Minibinder variants against Schistosoma mansoni Cu-Zn superoxide dismutase

The target is Cu-Zn superoxide dismutase from Schistosoma mansoni.

Target sequence: MKAVCVMTGTAGVKGVVKFTQETDNGPVHVHAEFSGLKAGKHGFHVHEFGDTTNGCTSAGAHFNPTKQEHGAPEDSIRHVGDLGNVVAGADGNAVYNATDKLISLNGSHSIIGRTMVIHENEDDLGRGGHELSKVTGNAGGRLACGVIGLAAE

Starting binder sequence: LLEQTERDIRRHRRNRADLLRKYRRAGRGERKELREILRAFDNLIRGLLIKRRRVKLMIRLFGQ

A model of the two together, with the target as the first chain:
């Protein structure tokens, strides 16, 4: 099963995210490419709603159906939507590759119809000691977003 | 486990209260993002309250 997300925003950031899930309860392979990012790390999350009627803000908070604290993708305590950071080079380009076991393209925790968001700052992965660390990763504003849709096989 | 859950509830309620004060003083544009963070706190606190209820039930049924 495949999904795709075309991400756009007002600051010239663009991205495409591709998702592949080989089996219904299997891991999801995530491949993303970005341009227009400031060099460094950028928080990268699935947000709850596929609603972009008010830019990226209407997408809501991180997709967190299990009502957990924010964490790194490898943590046992994390939001389902917590995909960590995208790392951009000096040219503003980034490639993200991950295999994730909590997101899914099917079932009650499906990310289909939800929104990908890339943030202006580094996600501290719940470890930054900031009042927002366990809620948002202190990643700041939303640079670009897009709704996750089904893709052709 | 009960004591840790109750400490976590108090911590997140305190942090939410601090954010709510910032929200009340914020300009129109800043309020939208703060509102989403407040909702994220509420979802987290609700999860902790559910966990606390489960831990209390386990103690009542099994003595721990």
């Amino acid at each position: 099963m495949k999904a795709v997300c075309v991400m756009t925003g007002t600051a010239g950031v663009k991205g495409v995210v591709k998702f592949t899930q080989e089996t219904d309860n299997g891991p999801v392979h995530v491949h993303a490419e970005f341009s227009g990012l400031k060099a460094g790390k950028h928080g990268f999350h699935v947000h709850e709603f596929g609603d972009t009627t008010n830019g990226c803000t209407s997408a809501g908070a991180h997709f967190n159906p299990t009502k957990q604290e924010h964490g790194a993708p490898e943590d046992s305590i994390r939001h389902v939507g917590d995909l960590g950071n995208v790392v951009a080079g000096a040219d503003g380009n980034a490639v993200y590759n991950a295999t994730d076991k909590l997101i899914s393209l099917n079932g009650s925790h499906s990310i289909i119809g939800r929104t990908m968001v890339i943030h202006e700052n580094e996600d501290d992965l719940g470890r930054g000691g900031h009042e927002l660390s366990k809620v948002t990763g202190n990643a700041g504003g939303r640079l670009a977003c897009g709704v996750i849709g089904l893709a052709a096989e | 486990l009960l004591e840790q859950t109750e400490r976590d509830i108090r911590r997140h309620r305190r942090n939410r209260a601090d954010l709510l004060r910032k929200y009340r003083r914020a300009g129109r544009g800043e309020r939208k993002e703060l509102r989403e963070i407040l909702r994220a706190f509420d979802n987290l606190i609700r999860g902790l309250l559910i966990k606390r209820r489960r831990v209390k039930l386990m103690i009542r049924l099994f003595g721990q």

All structures and outcomes here are computed predictions of the interface, and none is a laboratory measurement.

Variant 1. N43Y ranks lower than the starting design, which remains the reference, meaning the best design so far. Asn43, on binder helix 2, hydrogen-bonds to the target's Lys67 and to the backbone of its Asn64. With tyrosine there, the binder cannot be placed reliably, perhaps because the larger side chain cannot reproduce those polar contacts.

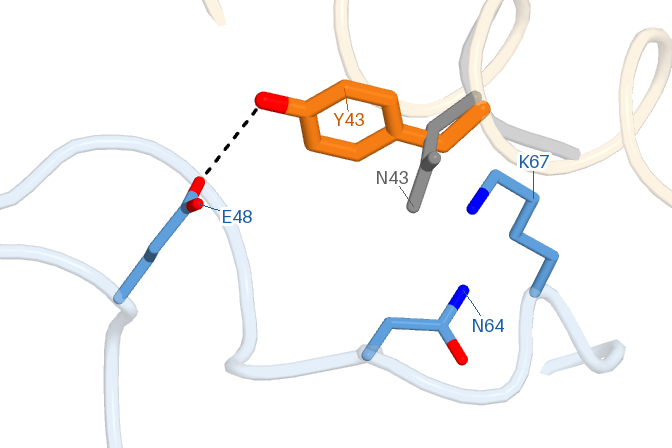
N43Y with target Glu48, Asn64 and Lys67, showing the old side chain in gray, the new one in orange and target residues in blue. Here and below, any dashes link polar atoms that lie close in one sampled model; the text counts only contacts that most of the models share.

Variant 2. H12R/K32T/E36A is strongly disfavored by the calculation. In the reference, His12 on binder helix 1 hydrogen-bonds to target Glu69 and rests against target Lys134. On helix 2, Lys32 grazes target Asn54 and Thr57, and Glu36 lies against target Gly60. The variant's placement is uncertain, and the loss cannot be assigned to any single change.

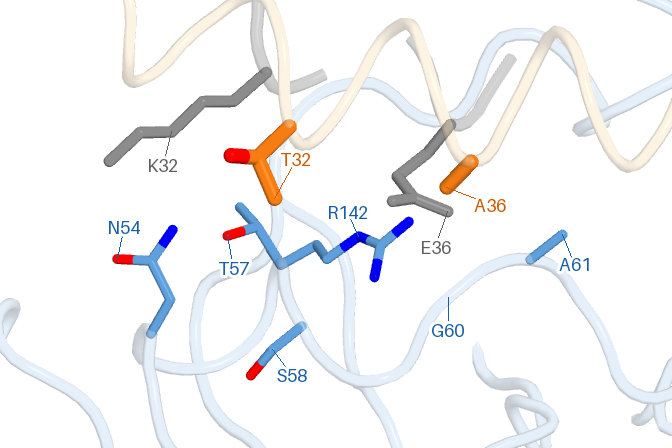
E36A and K32T with target Asn54, Thr57, Gly60 and Arg142.

Variant 3. N43Y/R46E ranks higher and becomes the reference. Binder Arg46 holds a positive charge near target Lys67, whereas Glu46 lies against that lysine and forms a salt bridge. Binder Tyr43 now contacts and hydrogen-bonds to target Glu48. Elsewhere, binder Phe41 reaches target Leu132, and binder Glu33 loses its salt bridge to target Arg142. Comparison with variant 1 shows that R46E helps when Tyr43 is present, probably by turning repulsion into attraction.

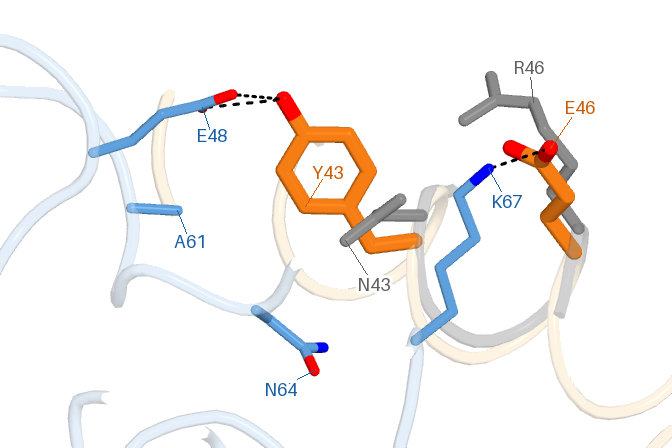
N43Y and R46E with target Glu48, Asn64 and Lys67.

Variant 4. Y43W ranks far below the reference. Tryptophan keeps an aromatic ring at binder position 43, but it is bulkier and lacks the hydroxyl that tyrosine offers target Glu48. No dependable bound structure emerges, so a poor match in shape or hydrogen bonding is only an inference.

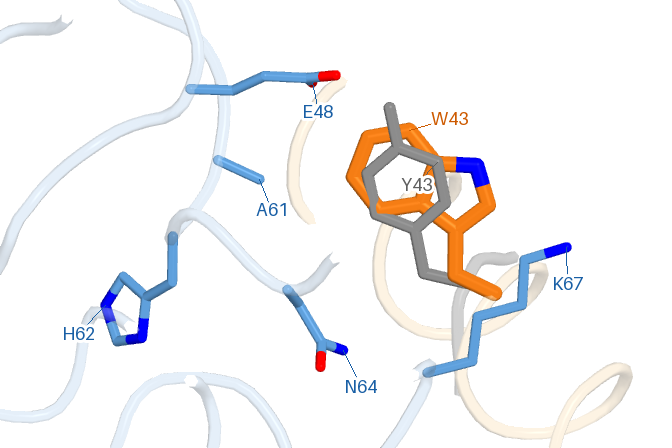
Y43W with target Glu48, His62, Asn64 and Lys67.

Variant 5. With N15Y/R39Y/Y43R, the design ranks much lower. Binder Tyr15 keeps the contact with target Glu131, while binder Tyr39 hydrogen-bonds to target Glu48 and leans on target Ala61. Binder Arg43, however, gives up the Glu48 contact and puts positive charge near target Lys67, and binder His12 loses its hold on target Glu69 and Lys134. Renewed repulsion at the lysine may contribute to the drop.

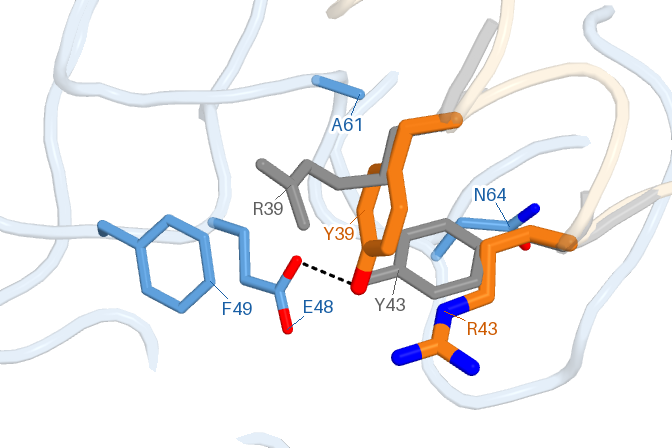
Y43R and R39Y with target Glu48, Phe49 and Ala61.

Variant 6. L20E/Y43E/K56R is heavily disfavored. Binder positions 20 and 56 make no consistent contact with the target before or after the change. Binder Glu43 replaces a hydrogen bond to target Glu48 with a nearby like charge, and the salt bridge from binder Glu46 to target Lys67 disappears. Repulsion between the acids is a plausible cause, though the other changes could affect the binder's own helices.

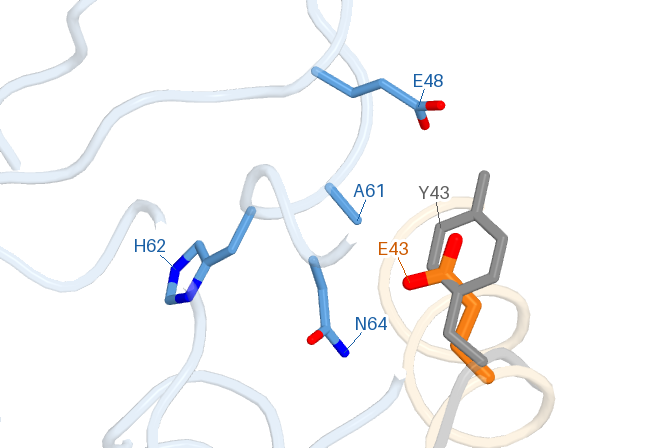
Y43E with target Glu48, Ala61, His62 and Asn64.

Variant 7. N15A/A40S ranks about level with the reference and is not kept. Alanine at binder position 15 loses most of the contact with target Glu131, while Ser40 on helix 2 meets target Val135 more fully than alanine does. Binder Lys22 gains a salt bridge to target Glu131, but binder His12 loses its hydrogen bond to target Glu69. The gains and losses may cancel.

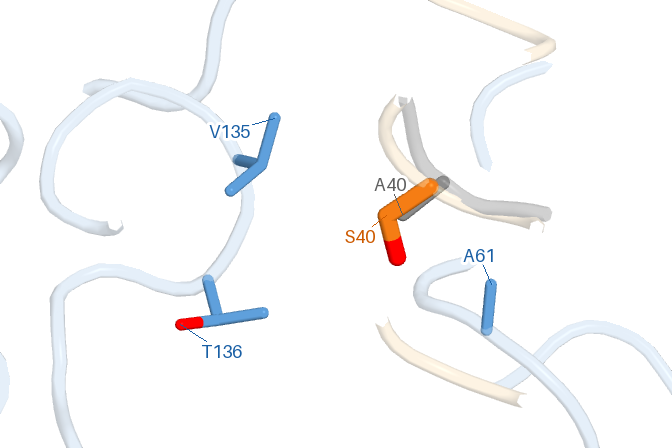
A40S with target Ala61, Val135 and Thr136.

Variant 8. F41L/Y43D ranks far lower, and its position on the target is unresolved. In the reference, binder Phe41 covers the hydrophobic target residues Leu132 and Val135, which a smaller leucine may do less well. Aspartate at binder position 43 would bring negative charge toward target Glu48. Either change, or both, could be responsible.

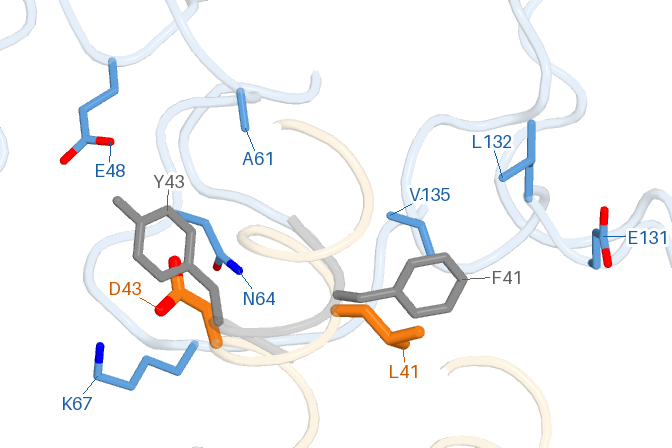
Y43D and F41L with target Glu48, Lys67, Leu132 and Val135.

Variant 9. N15V/L44Q is disfavored by the calculation. Binder Val15 still touches target Glu131. Where binder Leu44 rests on target Glu69, Gln44 also reaches the target's Gln68 and Val135 and hydrogen-bonds to its His79 and Lys134 backbone. Meanwhile, binder His12 loses target Glu69 and Lys134, and binder Ile37 loses target Leu132. The new hydrogen bonds may not repay those losses or the cost of removing an amide from water.

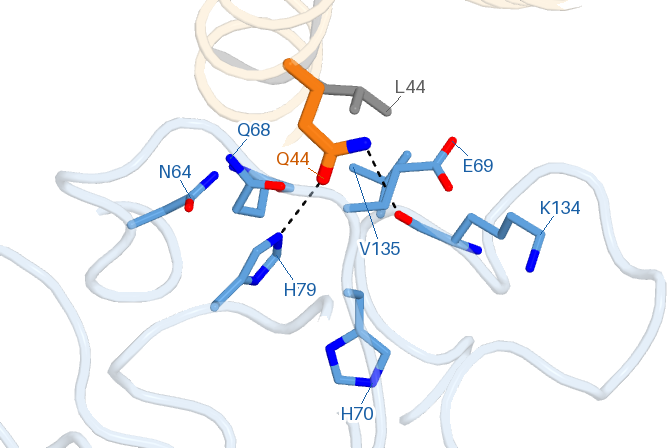
L44Q with target Gln68, Glu69, His79, Lys134 and Val135.

Variant 10. For N15R/G47E, the ranking is much lower. In the reference, binder Asn15 contacts target Glu131 and binder Gly47 just brushes target Lys67, so both new charges look complementary on paper. Yet the calculation settles on no trustworthy arrangement, and the contacts do not explain the result.

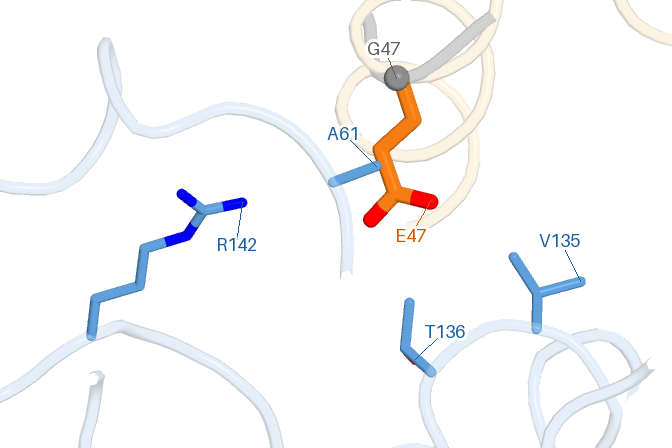
G47E, with the old binder laid onto the new pose, and target Ala61, Val135, Thr136 and Arg142.

Variant 11. K32Y/I37Y leaves the ranking essentially unchanged, so the reference stands. Binder Tyr32 only skims target Asn54 and Thr57, as lysine does, and binder Tyr37 sits against target Leu132 and Thr136, as isoleucine does. Both helix 2 positions seem to tolerate a ring, with no evident benefit from the pair.

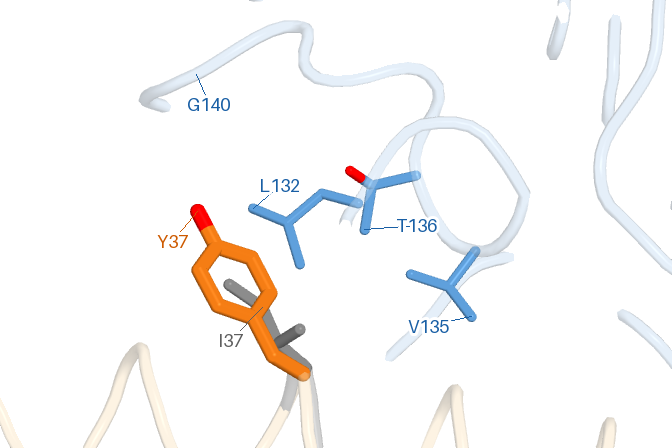
I37Y with target Leu132, Val135 and Thr136.

Variant 12. R39D/Y43Q is strongly disfavored and yields no reliable model of the complex. Binder Arg39 lies at the edge of target Glu48 and Phe49 in the reference, so aspartate there would approach a like charge. Glutamine at binder position 43 can donate a hydrogen bond but lacks tyrosine's reach and flat surface. Both changes plausibly disturb the fit around target Glu48.

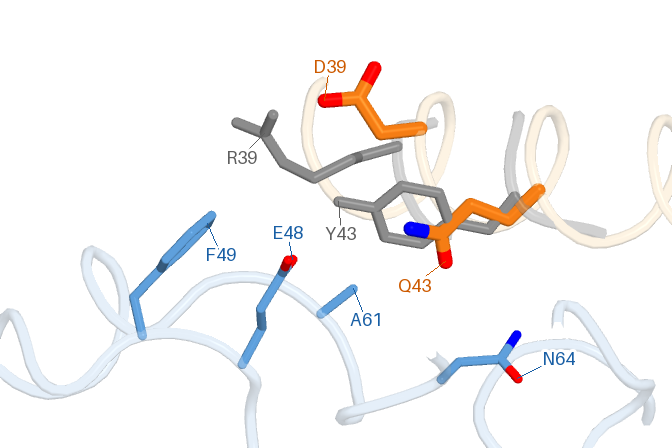
Y43Q and R39D with target Glu48, Phe49, Ala61 and Asn64.

Variant 13. K32M/E36N/A40G is favored by the calculation and is carried forward as the reference. Binder Met32 settles against target Asn54 and Thr57, which lysine scarcely reaches. Binder Asn36 keeps the contact with target Gly60 and adds a hydrogen bond to the backbone of target Thr57, while binder Gly40 remains marginal. Salt bridges form from binder Glu33 to target Arg142 and from binder Arg39 to target Glu48, although binder His12 loses its hydrogen bond to target Glu69. Helix 2 may seat more snugly, but the changes are not tested separately.

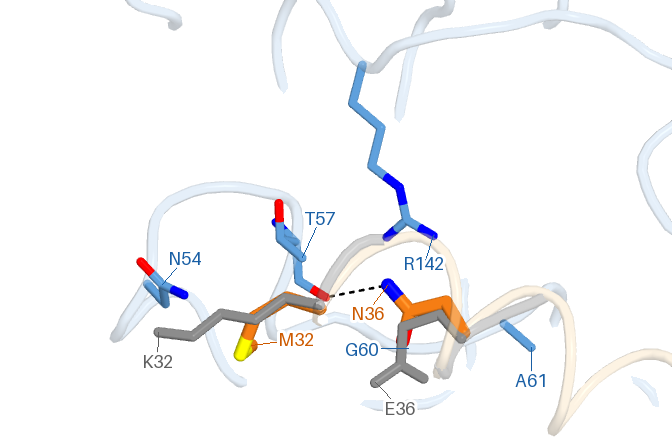
E36N and K32M with target Asn54, Thr57, Gly60 and Arg142.

Variant 14. L19I ranks about the same as the reference and is not retained. Leu19 on binder helix 1 has no lasting target contact, whereas isoleucine touches target Leu132. Binder Arg11 and His12 regain their polar links to target Glu69. However, binder Phe41 loses target Leu132, and binder Asp18 comes near the like-charged target Glu131, suggesting an even trade.

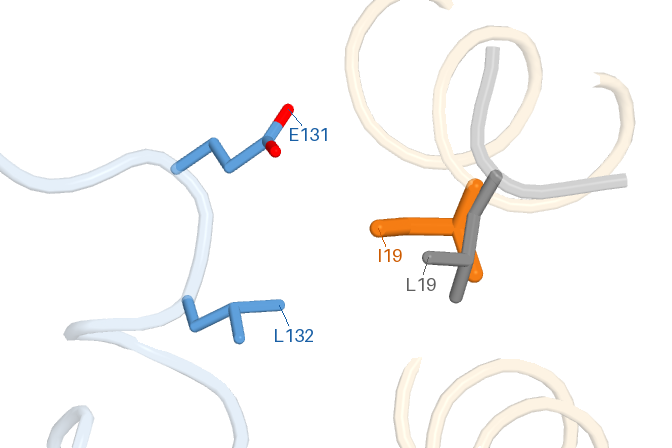
L19I with target Glu131 and Leu132.

Variant 15. L44V ranks higher and becomes the reference. The shorter side chain on binder helix 2 keeps its contact with target Glu69 and gives up target Lys134. On helix 1, Arg11 regains its salt bridge and His12 its hydrogen bond, both to target Glu69. Valine may leave more room for these interactions, but they also appear in variant 14 without a gain, so they may be only part of the explanation.

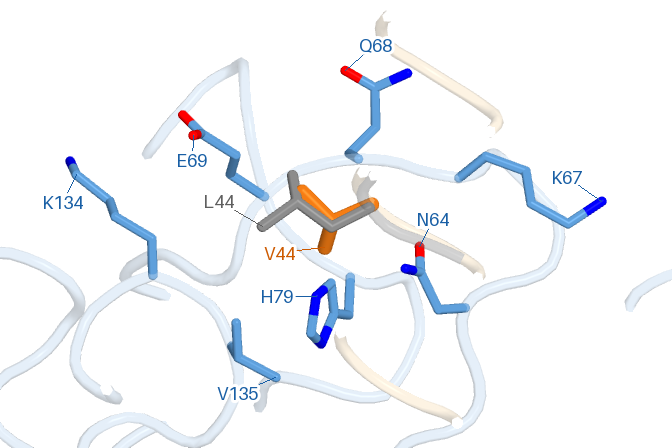
L44V with target Gln68, Glu69, Lys134 and Val135.

The best design overall is variant 15, which carries K32M/E36N/A40G/N43Y/L44V/R46E. It ranks far higher than the start, and its interface is predicted with confidence.

Final binder sequence: LLEQTERDIRRHRRNRADLLRKYRRAGRGERMELRNILRGFDYVIEGLLIKRRRVKLMIRLFGQ

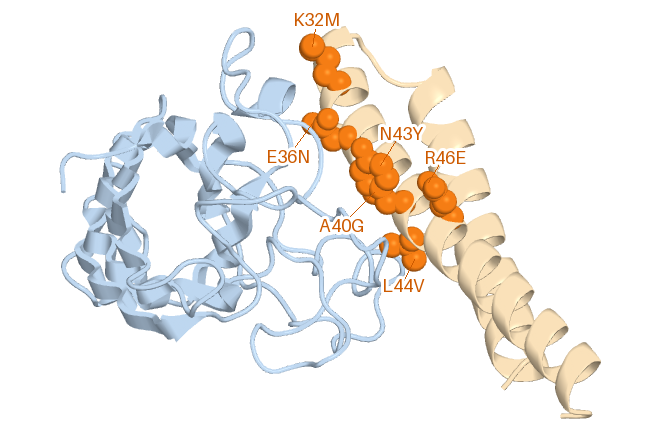
The whole final complex, with the target in pale blue, the binder in pale orange and side chains that differ from the start as orange spheres.

Against this target, the predictions favor a binder whose helix 2 matches the charges of a site made mostly of loops. The clearest preferences are glutamate at binder position 46, facing target Lys67, and, alongside it, tyrosine at 43, hydrogen-bonding to target Glu48. Binder Arg39 also pairs with that glutamate, and binder Glu33 pairs with target Arg142.

Hydrophobic side chains at binder positions 37 and 41 cover target Leu132, Val135 and Thr136. Methionine at 32, asparagine at 36 and glycine at 40 are favored as a group. At 44, compact valine is preferred to leucine, while helix 1 supplies Arg11 and His12 to target Glu69 and Asn15 to target Glu131.

The predictions argue against positive charge near target Lys67, negative charge near target Glu48, and binder Tyr43 combined with Arg46. Once binder Glu46 is present, every variant that replaces Tyr43 ranks far lower, although only tryptophan is tested alone. Added contacts are not enough in themselves, as variants that gain some while giving up others can rank level or lower.